Fitting an antibody to Diphthamide biosynthesis protein 3

A proline set between two cysteines marks a loop of Diphthamide biosynthesis protein 3, the eukaryotic target of this antibody Fv. Acidic and aromatic residues lie nearby. All structures and binding outcomes here are computed, with no experimental affinities behind them.

Target: MGAYYDEIEIEDMVWDAEKRVYHYPCPCGDRFEISRQQLANYEDIATCPSCSLIIRVIYDPVSRHFVR

Starting design: VH: EVQLVESGGGVVQPGRSLRLSCAASEFTFSDYAMHWVRQAPGKGLEWVALIWSDGSKKYYADSVKGRFTISRDNSKNTLYLQMNSLRAEDTAVYYCARLLPTRRRYYYDEDVWGQGTTVTVSS VL: EIVMTQSPAFMSATPGDKVNISCKASQDIRKFLNWYQQKPGEAAIFIIQEASYLAPGISPRFSGSGYGTDFTLTINNIESEDAAYYFCLQFFSAPYTFGGGTKVEIK

Here is the predicted structure of the unmutated complex.
């Protein structure tokens, strides 16, 4: 078993302008989150604020237009 | 292997209450959001309610909001639906469901549904 | 609440036909839409996940397409065992919502 629930493409996450995070549905009911700041720091793990599940976020670190 | 078994359905008069139960087995119940889905005779599926894995948030369809309460007891692996002020249009088969809607890249993503319990609201 | 409008409500098909079922969302739901099949007297099962991914064990005659608000389930070379109700479900945000369903009968 891997350390993360799944791997997802950054293009499949939804930008939440109020919370300033990308999010994706979590099986606990909440959502996985990763900030543009985290992406700018080359992080690729989105965490759920309500449970211990994590996902790996797949993105191109060279282009990084999602982090602006 | 993963199973959900509903109980508590029956025939009741309008305005009465009923409480549905759903016993979960063969998975870690407390890790998952749980749902109720219903289907009126000869009609389509209607999503009814959702509760987060820790019980901290609940969501309801507009058709039941204010009348139904979803709850869970993680120590008993049991999901509940308290149905108050029942109406004829609440007549349906009620399914307990663990919905896992997202695709898993490396694993099959599987919803689990119970067999359903029938609620009939009539005079 | 996101409204899912599914069409047609009913169709009759002949074995071998190609069948398209439409589902339209009242707002952008990206790819967060699943398709379910429900045969008479049975619980619903996944057939397509996240708009376009075929569920394991489901015939490749089924396919899905769409993104945003307009989605299509396609059944190629339809067979008699495909007679069922078909439903879309959005899971972009709670409350989740099903489409009204499409009853498919085979002549």

The prefixes H: and L: mark the antibody's heavy and light chains, each numbered sequentially, and unprefixed residues belong to the target. Every trial is made from, and compared with, the reference, meaning the best design so far.

Would the binder bind better or worse after L:F32L and L:F92T? Prediction: far worse. In the reference, L:Phe32 of CDR-L1 rests against Tyr24 and Pro25, while L:Phe92 of CDR-L3 covers Val14 and makes a backbone hydrogen bond to Arg31. The variant cannot be placed reliably. Losing both rings probably costs nonpolar surface, though their shares cannot be separated.

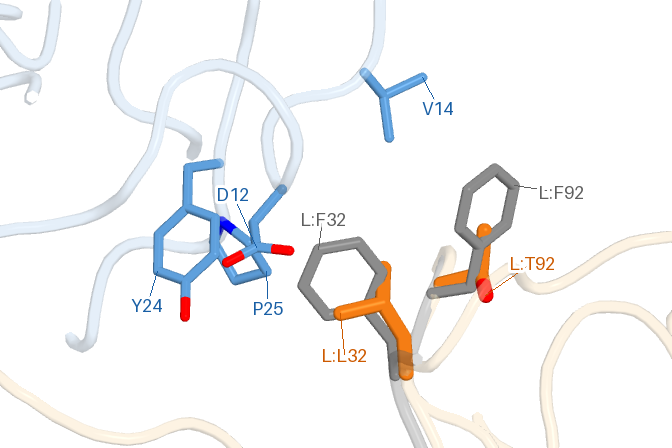
L:F32L and L:F92T are laid onto the earlier pose near Val14, Tyr24 and Pro25, with old side chains gray, new ones orange and target residues blue. Each close-up shows one of several predicted models, with close polar atoms joined by dashes; the description keeps to bonds found in a majority of the models.

Is a colleague correct that H:L100H with H:Y106G weakens binding? Prediction: yes, it binds more poorly. Within CDR-H3, H:Leu100 lies against Pro27, and H:Tyr106 both packs on and hydrogen-bonds to Glu7. The new pose is uncertain, but histidine is more polar than leucine, and glycine has no side chain to offer Glu7.

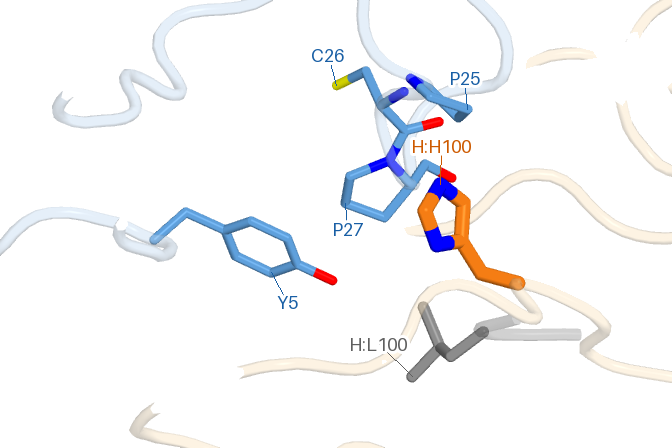
H:L100H is shown with Pro25, Cys26 and Pro27.

Is H:A33I a neutral change? Prediction: no, it is detrimental. H:Ala33 in CDR-H1 bonds backbone to backbone with Pro27 and touches Cys28. No dependable pose emerges with isoleucine, whose branched side chain may crowd so close an approach.

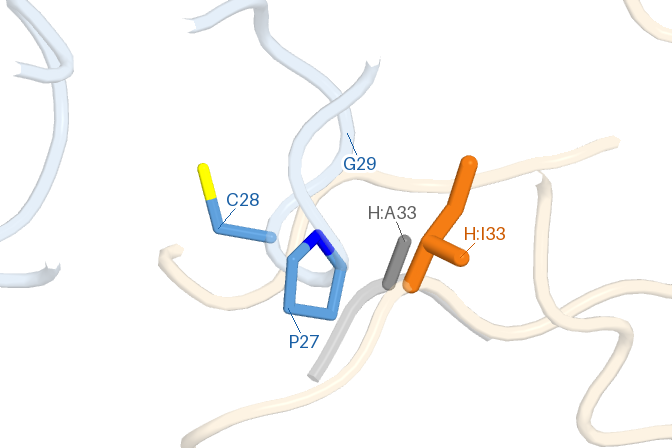
H:A33I is shown with Pro27, Cys28 and Gly29.

Does H:D54N help, hurt or do neither? Prediction: it helps. Either residue at this CDR-H2 position only grazes Ser50. H:Trp52 gains packing on Ser50, while L:Glu50 loses its hydrogen bond to Tyr24. Removing a negative charge may suit this acidic target, and H:Asn54 enters the reference.

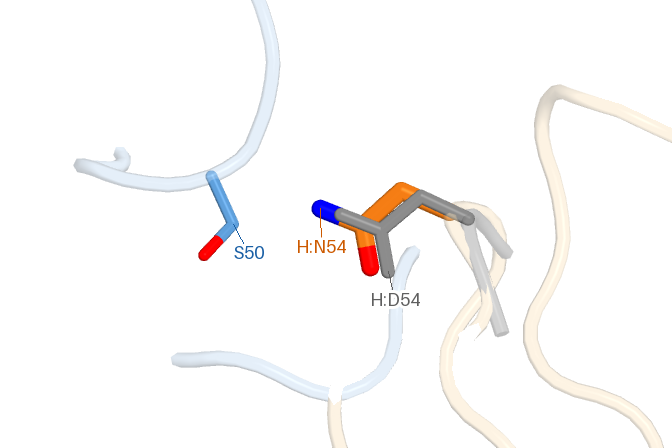
H:D54N is shown beside Ser50.

How would H:Y32E with H:R105H change the interaction? Prediction: it would weaken it greatly. In the reference, H:Tyr32 leans on Pro27, and H:Arg105 makes hydrogen bonds involving the backbone with Asp6 and Glu7. The variant has no trustworthy pose. Trading a ring for an acid while giving up a positive charge plausibly suits this surface poorly.

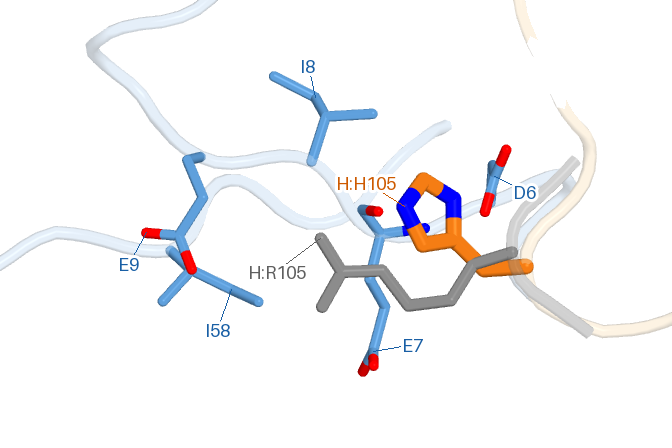
H:R105H is shown with Asp6, Glu7 and Glu9.

Could H:R105K boost binding? Prediction: no, it likely stays level. Lysine keeps the positive charge and the backbone bond to Asp6 but drops the bond to Glu7, which thus seems dispensable. The reference keeps arginine.

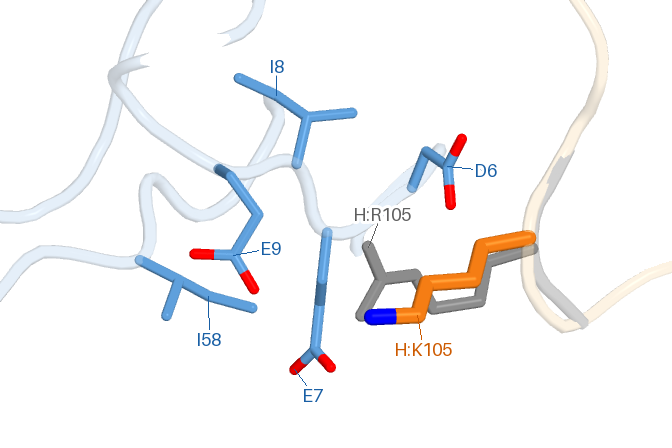
H:R105K is shown with Asp6, Glu7 and Glu9.

Would binding be better or worse after H:R103I and H:R105L? Prediction: worse. H:Ile103, like the arginine before it, is marginal to the interface. H:Leu105 exchanges the bonds to Asp6 and Glu7 for a backbone bond with Tyr5 and packing on Glu7, and L:Arg30 loses its bond to the Glu11 backbone. Removing two positive charges beside an acidic stretch may explain the decline.

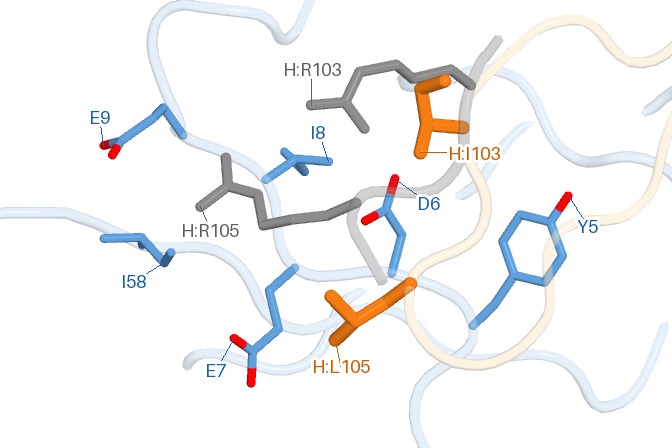
H:R103I and H:R105L are shown with Tyr5, Asp6, Glu7 and Glu9.

Is the colleague correct to expect poorer binding from L:F92Y with L:S93E? Prediction: no, it binds more strongly. L:Phe92 only skims Val14 and Arg31 in the current reference, whereas L:Tyr92 makes a backbone hydrogen bond to Arg31. L:Glu93 stays at the fringe of Arg31, as serine does, though its charge may complement the arginine. Neither can be credited alone, and both are carried forward.

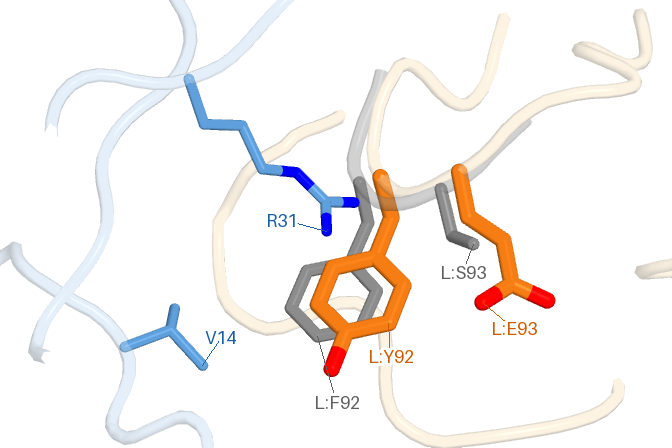
L:F92Y and L:S93E are shown with Val14 and Arg31.

Are H:A33Q and H:P101K neutral together? Prediction: no, they are strongly detrimental. H:Gln33 retains the backbone bond with Pro27 and reaches Gly29, and H:Lys101 touches Pro25 as proline does. H:Trp52 loses Ser50. These modest shifts hardly explain the drop; crowding at H:33 or a less rigid CDR-H3 might.

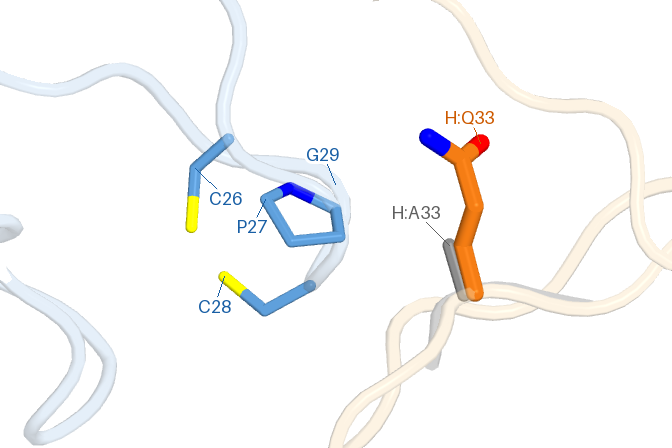
H:A33Q is shown with Pro27, Cys28 and Gly29.

Does L:F32N help, hurt or do neither? Prediction: it hurts badly. Phenylalanine packs against both Tyr24 and Pro25, but the small, polar asparagine scarcely reaches Pro25. This lone replacement suggests that the patch needs a broad nonpolar partner.

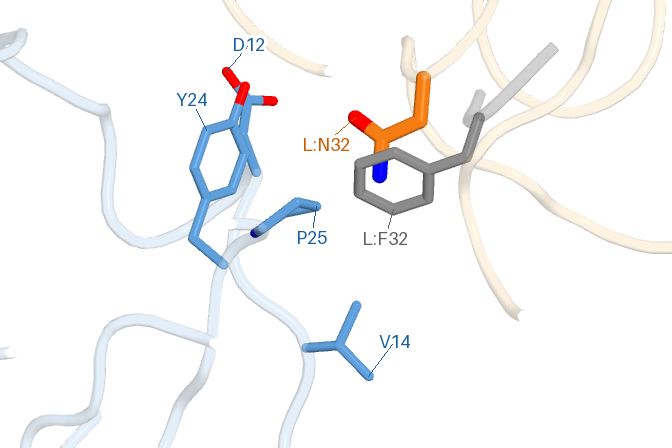
L:F32N is shown with Val14, Tyr24 and Pro25.

How would H:R105N with L:R30Q change the interaction? Prediction: it likely would not change its strength. H:Asn105 loses the backbone bond to Asp6, and L:Gln30 remains peripheral, like arginine. H:Tyr107 picks up Tyr5 as H:Arg104 releases it, and H:Thr102 leaves Pro25. A positive charge at H:105 seems optional, although opposing effects could be cancelling. Neither replacement is kept.

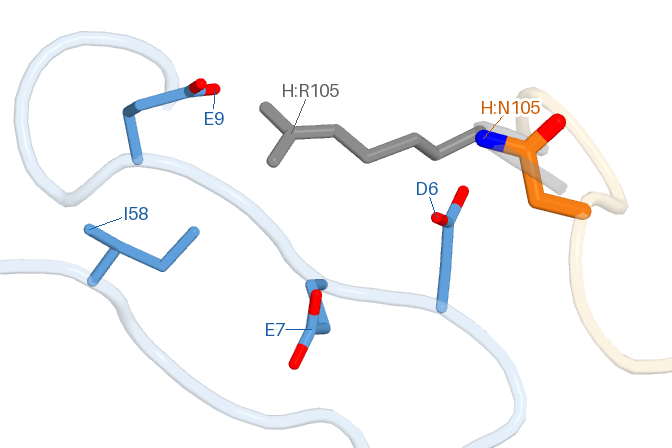
H:R105N is shown with Asp6, Glu7 and Glu9.

Could L:R30A boost binding? Prediction: yes, it likely does. The CDR-L1 arginine merely brushes the stretch from Glu11 to Val14, and alanine brushes only Val14. Elsewhere, H:Ala33 regains its packing on Cys28. Trimming a long, loosely engaged side chain may let the antibody settle better. L:Ala30 joins the reference.

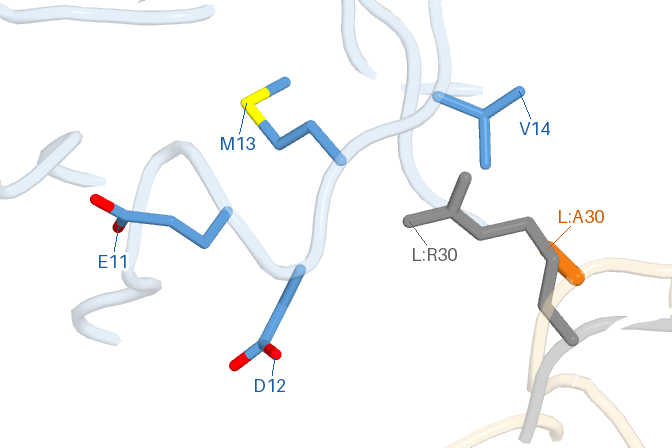
L:R30A is shown with Glu11, Asp12, Met13 and Val14.

Would binding be better or worse after H:W52N and H:P101G? Prediction: far worse. H:Trp52 covers Gly29, Asp30 and Ser50 and bonds to the Gly29 backbone, while asparagine hardly meets the target. H:Gly101 gives up proline's contacts with Pro25 and Pro27. A new salt bridge from H:Lys57 to Asp30 and extra light-chain packing apparently cannot compensate.

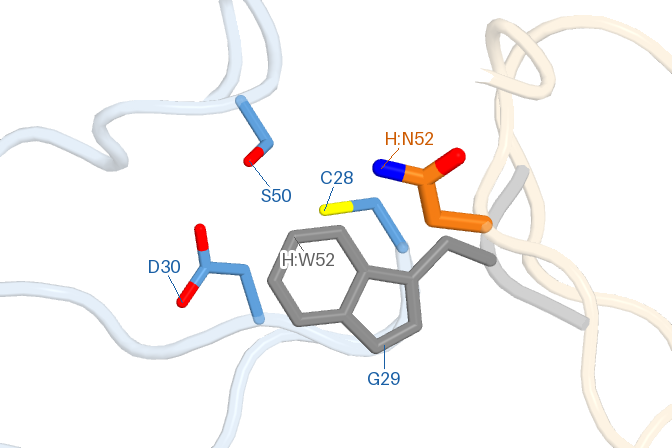
H:W52N is shown with Cys28, Gly29, Asp30 and Ser50.

Is the colleague correct that H:T102R with L:F32L binds more poorly? Prediction: yes. H:Arg102 forms a salt bridge with Asp12 but abandons threonine's packing on Tyr24 and Pro25. L:Leu32 holds only Pro25, where phenylalanine also covers Val14 and Tyr24. Other contacts shift both ways, but thinner coverage of this patch is a likely cause.

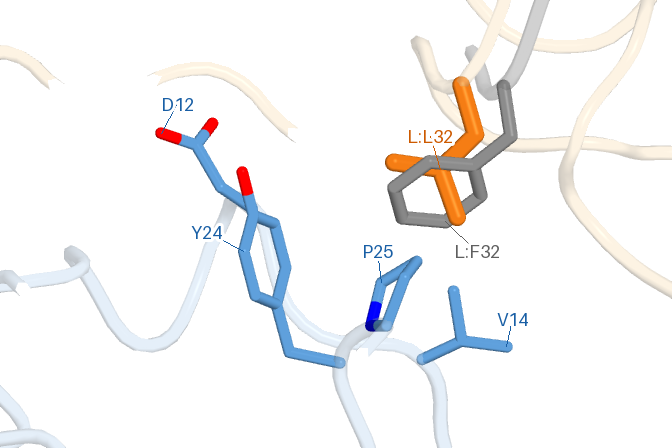
L:F32L is shown with Asp12, Val14, Tyr24 and Pro25.

Are H:A33I and H:R104V neutral together? Prediction: no, they are highly detrimental. H:Ile33 keeps the backbone bond but packs on Pro27 and Gly29 instead of Cys28. H:Val104 loses arginine's packing and hydrogen bond with Tyr5. Among other shifts, L:Glu50 comes near the like-charged Asp12, and H:Asn54 loses a bond to the Ser50 backbone. Isoleucine is already unfavorable alone in an earlier background, and releasing Tyr5 probably adds to the cost.

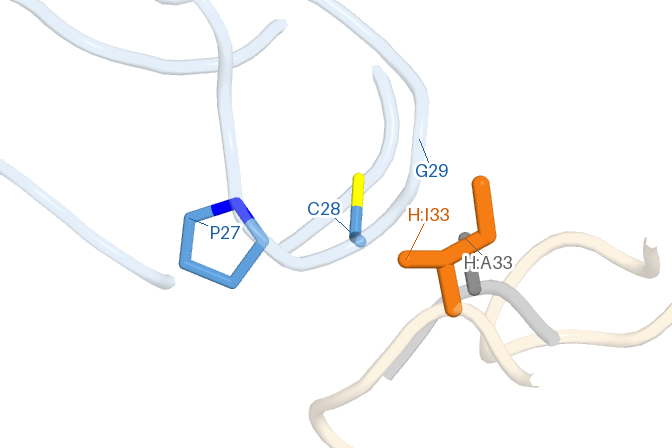
H:A33I is shown with Pro27, Cys28 and Gly29.

Does L:Y96R help, hurt or do neither? Prediction: it hurts. The CDR-L3 tyrosine only grazes Gly29, and arginine makes no lasting contact, so target contacts explain little. This position typically faces the heavy chain, and the ring may support the binding loops.

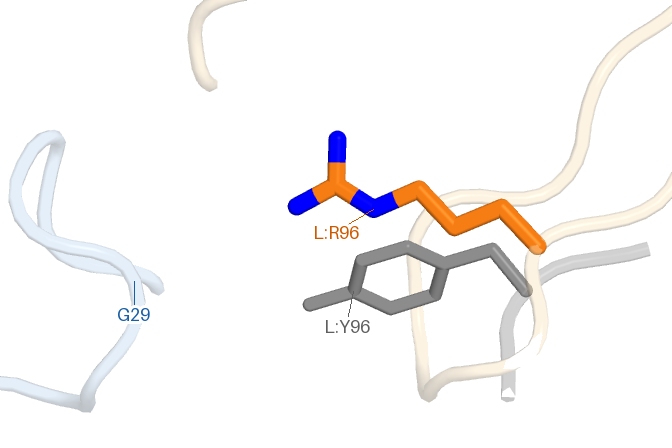
L:Y96R is shown near Gly29.

How would H:D31M with H:W52Y change the interaction? Prediction: it would strengthen it. H:Asp31 sits loosely by Pro27 and Cys28, whereas methionine packs against Tyr5 and Leu53. H:Tyr52 preserves tryptophan's coverage of Gly29, Asp30 and Ser50 without the hydrogen bond. Replacing an acid with a nonpolar contact is a plausible source of the gain, though neither replacement is tested alone. Both are kept.

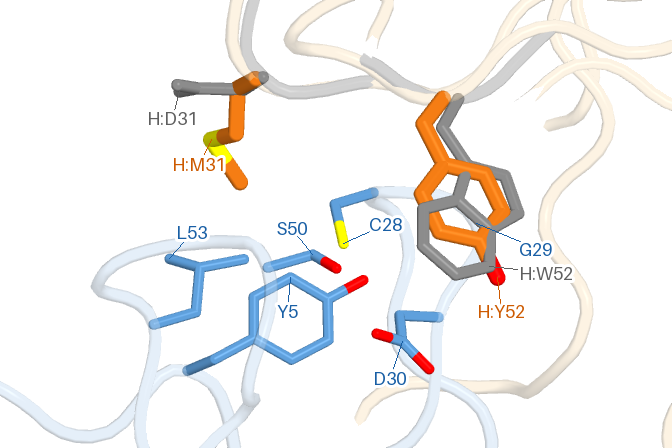
H:D31M and H:W52Y are shown with Tyr5, Gly29, Asp30, Ser50 and Leu53.

This last variant is the best overall, with a confidently modelled interface and far better predicted binding than the start. It carries H:D31M, H:W52Y, H:D54N, L:R30A, L:F92Y and L:S93E.

Final design: VH: EVQLVESGGGVVQPGRSLRLSCAASEFTFSMYAMHWVRQAPGKGLEWVALIYSNGSKKYYADSVKGRFTISRDNSKNTLYLQMNSLRAEDTAVYYCARLLPTRRRYYYDEDVWGQGTTVTVSS VL: EIVMTQSPAFMSATPGDKVNISCKASQDIAKFLNWYQQKPGEAAIFIIQEASYLAPGISPRFSGSGYGTDFTLTINNIESEDAAYYFCLQFYEAPYTFGGGTKVEIK

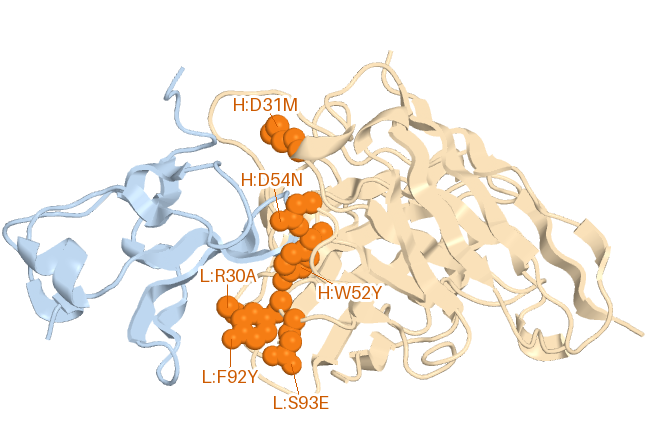
The final complex shows the target in pale blue, the binder in pale orange and the changed side chains as orange spheres.

For this target, the predictions favor a close backbone fit to Pro27 and Cys28, made by a small H:Ala33 and by H:Ser53. Around it they favor rings: L:Phe32 over Val14, Tyr24 and Pro25, an aromatic H:52 over Gly29, Asp30 and Ser50, and, on evidence from paired replacements, H:Tyr32 and H:Pro101. H:Thr102 adds packing on Tyr24 and Pro25, while H:Met31 and H:Arg104 hold Tyr5.

Along the acidic edge, H:Tyr106 meets Glu7, H:105 accepts arginine or lysine, and L:Lys31 pairs with Asp12, though that pairing is untested. The predictions also favor a neutral H:Asn54, a short L:Ala30, L:Tyr92 with L:Glu93 near Arg31, and keeping L:Tyr96. They argue against bulk at H:33, shrinking the central rings, and trading established packing for a new salt bridge.